Designing a minibinder against an Aerococcus EIIA protein

The target is EIIA 2 of the phosphoenolpyruvate-dependent sugar phosphotransferase system from Aerococcus. Its site combines a partly hydrophobic helix face, a neighboring loop, and a polar patch of arginine and histidines.

Target sequence: MENQIDAIVPQAMILLDEEVENRDAAIHHLVSQAKEANLVNDVKQMEEAVLAREAEVSTAVGYQVAIPHGKSEAVNRPFIGFLRLKDTMLWNDSDEVKLIFLIGVPESNVDNIHLRFIAQLSKNLLNENFRAFISKESSQDKLYEFFKEIDFSVNRD

The starting binder, 92 residues long: MTLKEFEKLLAEYGLDEIFDGRFEAYEKKISNLEKAITLYRLFLLLVDTGVDYAQEKIKGVFSKEERKKILESSLDEAFDEFDDILEYAKKN

The binder uses mainly its third and fourth helices. All structures and outcomes here are computed rather than measured, so real binding may differ. Each mutant is made from, and compared with, the best design so far.

Mutant T49D/G50A is predicted to enhance affinity greatly. On helix 3, T49 hydrogen bonds to target R53, whereas aspartate forms a salt bridge with it and hydrogen bonds to target H69. A carboxylate plausibly suits this patch, though A50, which has no lasting target contact, may also help by stabilizing the helix. Both mutations carry forward.

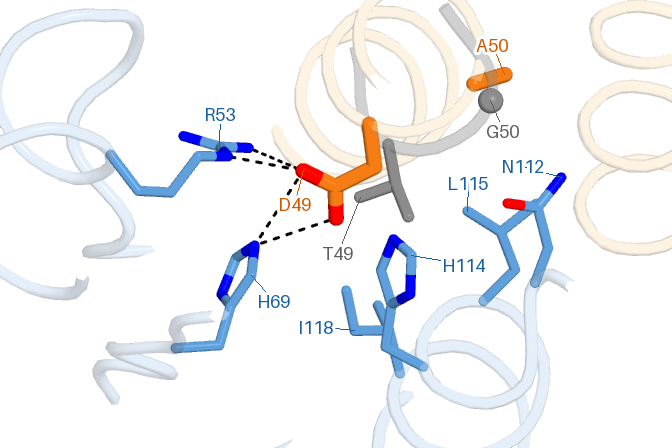
T49D/G50A near target R53, H69 and H114, with old side chains gray, new ones orange and target residues blue. Dashes in these pictures mark polar contacts in a single prediction; the description keeps to bonds found in a majority of the models.

Per the model, T38S/L45Q/A78I probably impairs recognition severely. The parent's T38 and L45 lie against the target loop around V61, while A78 grazes target L115. The mutant cannot be placed reliably, so no new contacts explain the loss.

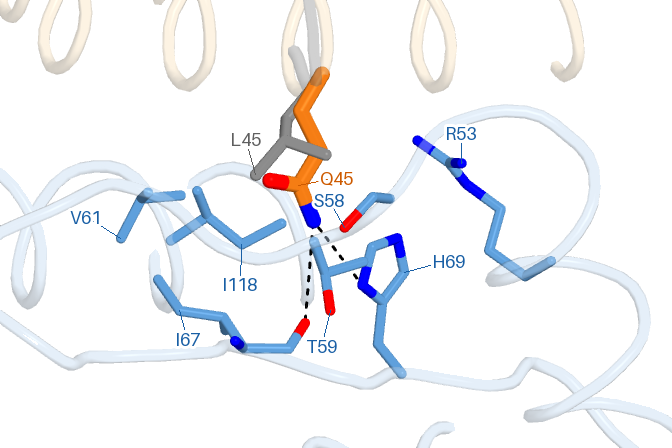
L45Q beside target R53, T59 and V61.

For M1D/E77T/D80Y, the prediction is a setback. Binder residue 1 loses its backbone hydrogen bond to target E56, and residue 77 trades a hydrogen bond to target N112 for contact with L115. Y80 leans on target R156, but the added packing apparently does not compensate.

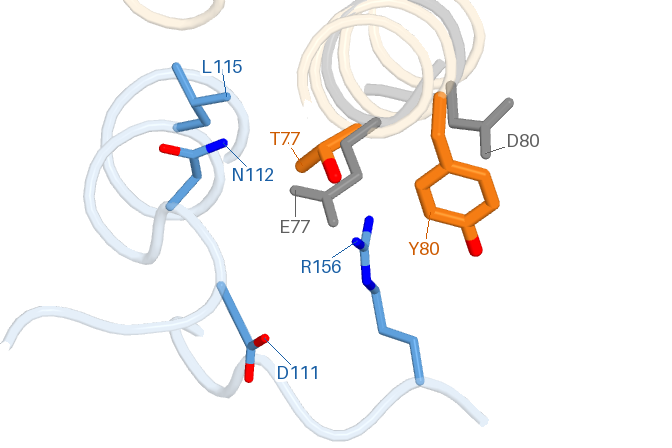
E77T/D80Y with target N112, L115 and R156.

Mutant L45N/D48S/E77Q is modelled as affinity-enhancing. N45 replaces hydrophobic packing with hydrogen bonds to target R53 and the S58 backbone. S48 gives up a salt bridge to target R53 but hydrogen bonds to target E56, which the aspartate probably repelled. Q77 keeps the bond to target N112. A better polar match is the likely reason, and all three are kept.

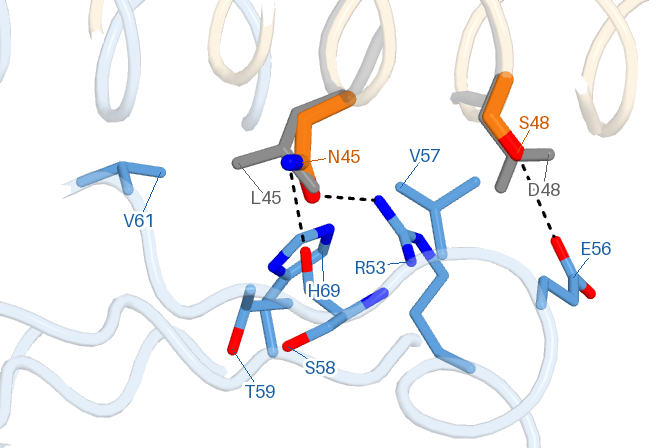
L45N/D48S among target R53, E56 and S58.

The model suggests that T38I/F79Y/N92Q impairs recognition. I38 still touches target Y63 but has no hydroxyl to bond with the target's V61 backbone. Binder positions 79 and 92 contact little before or after, and the blame cannot be assigned to one mutation.

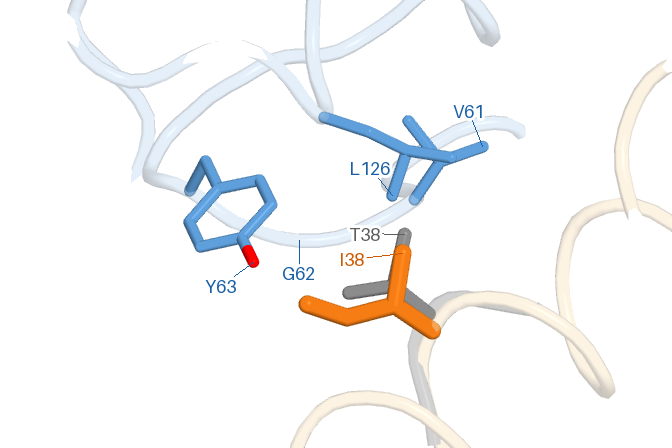
T38I next to target V61 and Y63.

R41Q/L46M/Y53R comes out as a large predicted setback, with no dependable binding arrangement. In the parent, R41 pairs with target D95, L46 sits against target L115 and I118, and Y53 covers target D111 and N112. Disturbing any of these could be responsible.

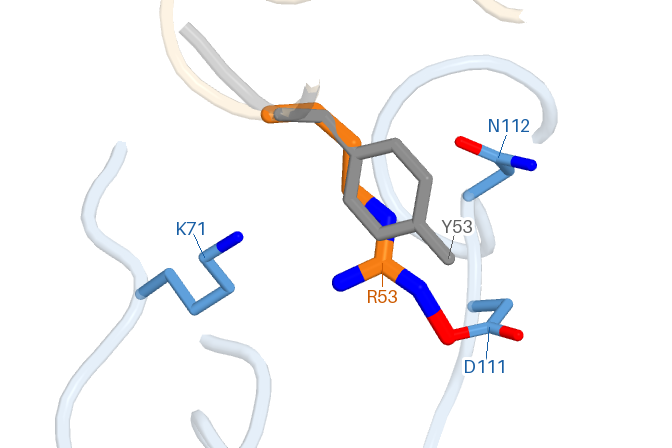
Y53R near target K71, D111 and N112.

Mutant S48N/D49H/I85W is computed to lower affinity. H49 hydrogen bonds to target R53, H69 and H114 but lacks the salt bridge. Binder residue 48 switches its bond from target E56 to R53, while binder N45 loses its own bond to that arginine. W85 reaches farther, to target L126, so a larger contact surface is evidently no guarantee.

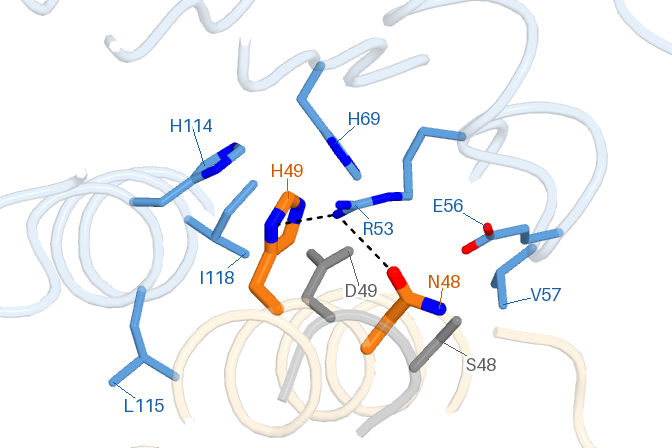
S48N/D49H with target R53, E56, H69 and H114.

Per the model, E34V/T38I/R41K probably weakens recognition sharply. V34 loses touch with target Y63, and I38 again forfeits the bond to the target backbone. K41 preserves the salt bridge to target D95, so the contacts only partly explain a drop this large.

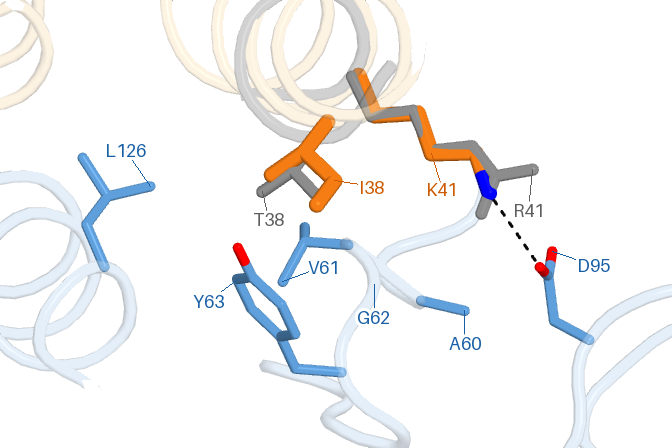
T38I/R41K beside target V61, Y63 and D95.

For L46E/D52N/Y88R, the computed result is a major setback, and the binder has no credible placement. N52 would relieve a like-charge approach to target E56, but E46 puts a charge where leucine meets target L115 and I118, a likely penalty. R88 also brings positive charge to where tyrosine rests on target K123.

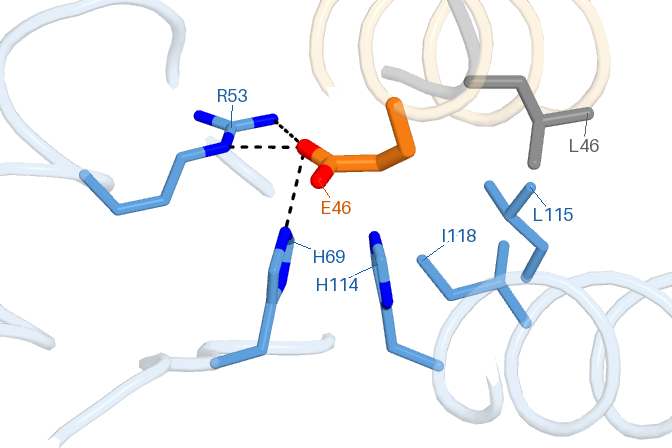
L46E facing target H114, L115 and I118.

Mutant R41W/Y88L is predicted to be affinity-lowering. W41 lies on target V57 and V61 but cannot form the salt bridge to D95. L88 retains target K123 while losing L126 and the hydrogen bond to N127. Either change could matter.

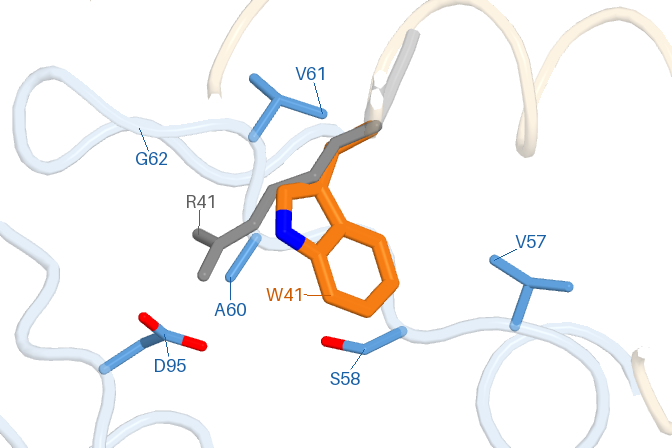
R41W near target V57, V61 and D95.

In the model, L46F/S48W/D49L probably harms recognition badly. F46 extends to target A119, and W48 swaps a hydrogen bond for packing across target R53, E56 and V57. L49 abandons the polar bonds to target R53, H69 and H114. Covering this polar patch with greasy side chains may be the problem.

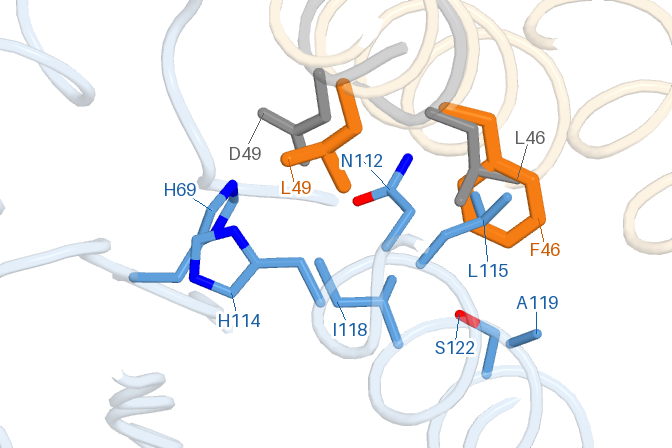
L46F/D49L among target H69, H114, L115 and I118.

The predicted verdict on E24K/L42F/D52E is a setback. F42 adds target L126 to leucine's contacts with V61 and S122, E52 remains near the like charge of target E56, and residue 24 stays off the interface. Binder M1 and S48 lose their hydrogen bonds to target E56, but the cause of the decline is unclear.

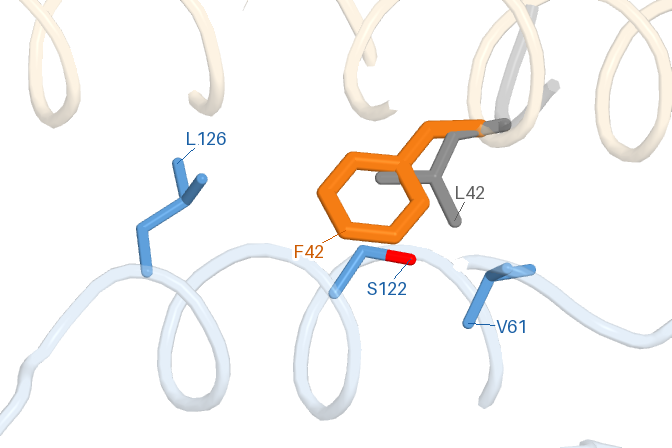
L42F with target V61, S122 and L126.

Mutant I37D/T38I/L42M is expected to enhance affinity, and it becomes the best design so far. D37 makes no steady contact, I38 keeps target Y63 without threonine's hydrogen bond, and M42 touches target V61 and S122 as leucine does. Binder R41 gains a bond to the target's A60 backbone, and binder L46 reaches target A119. Flexible methionine may let the helix settle better. T38I also appears in two poorer mutants, which shows why a group's result cannot be pinned on each member.

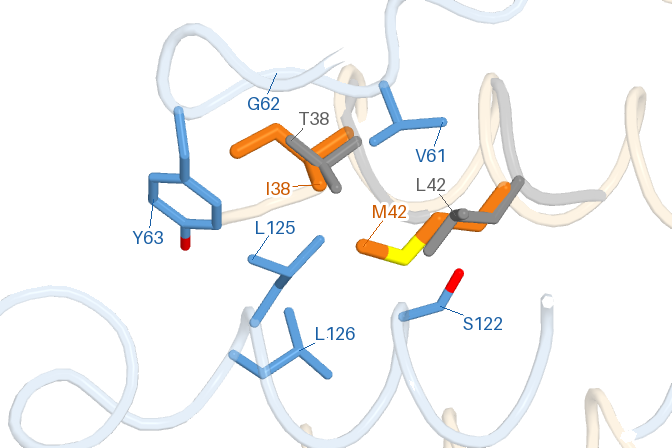
T38I/L42M beside target V61, Y63, S122 and L126.

Per the model, M42F/S74A/E81L probably leaves recognition intact. F42 adds target L126, A74 loses a hydrogen bond to target N112, and L81 exchanges a salt bridge with target R116 for packing on L115. Gains and losses may cancel, and the mutations are not kept.

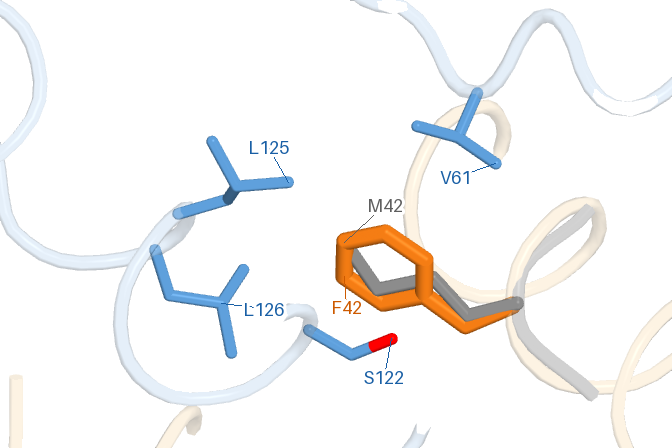
M42F near target V61, S122 and L126.

For D49N/Y88I/N92Q, the prediction is an improvement, and all three are kept. N49 leaves target R53 and H69 to hydrogen bond with N112 and lie against L115 and I118. I88 holds target K123 and L126 but loses N127, while Q92 newly bonds to the target's L126 backbone. Binder E81 also gains a salt bridge to target K123. The charge at position 49 thus seems dispensable in this setting.

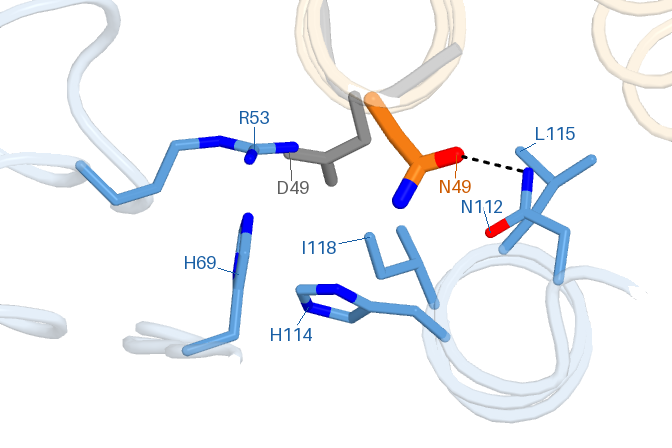
D49N among target R53, H69, N112, L115 and I118.

That design is the best overall, with a confidently modelled interface and far better predicted binding than the start. It carries I37D/T38I/L42M/L45N/D48S/T49N/G50A/E77Q/Y88I/N92Q.

Final sequence: MTLKEFEKLLAEYGLDEIFDGRFEAYEKKISNLEKADILYRMFLNLVSNAVDYAQEKIKGVFSKEERKKILESSLDQAFDEFDDILEIAKKQ

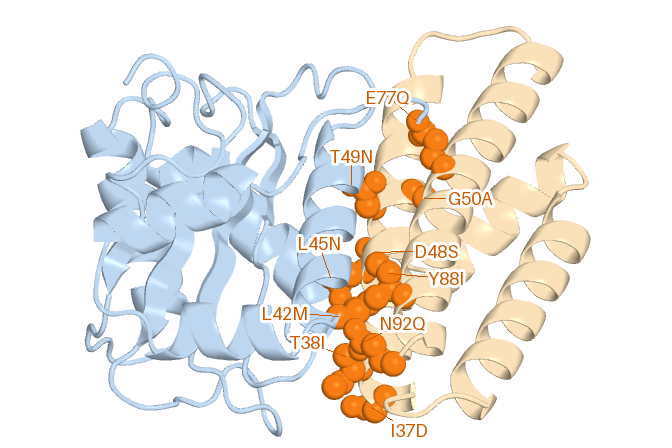
The final complex, with the target pale blue, the binder pale orange and side chains that differ from the start as orange spheres.

Since no mutation is tested alone, the lessons are inferences. The predictions favor a hydrophobic stripe on binder helix 3: I38 against target Y63, L39 and M42 toward target L126, and L46 on target L115, I118 and A119. Beside it they favor arginine at 41, pairing with target D95, and compact polar side chains near the target's polar patch: asparagine at 45, serine at 48, and aspartate or asparagine at 49.

On helix 4, the favored design has acidic E81 and D84 facing the target's R116 and K123 region, I85 and I88 packing around target K123, and Q92 just beyond, bonding to the target backbone. The predictions disfavor combinations that replace binder R41 or L46, or that put larger or greasy side chains at 48 and 49, even when these add packing.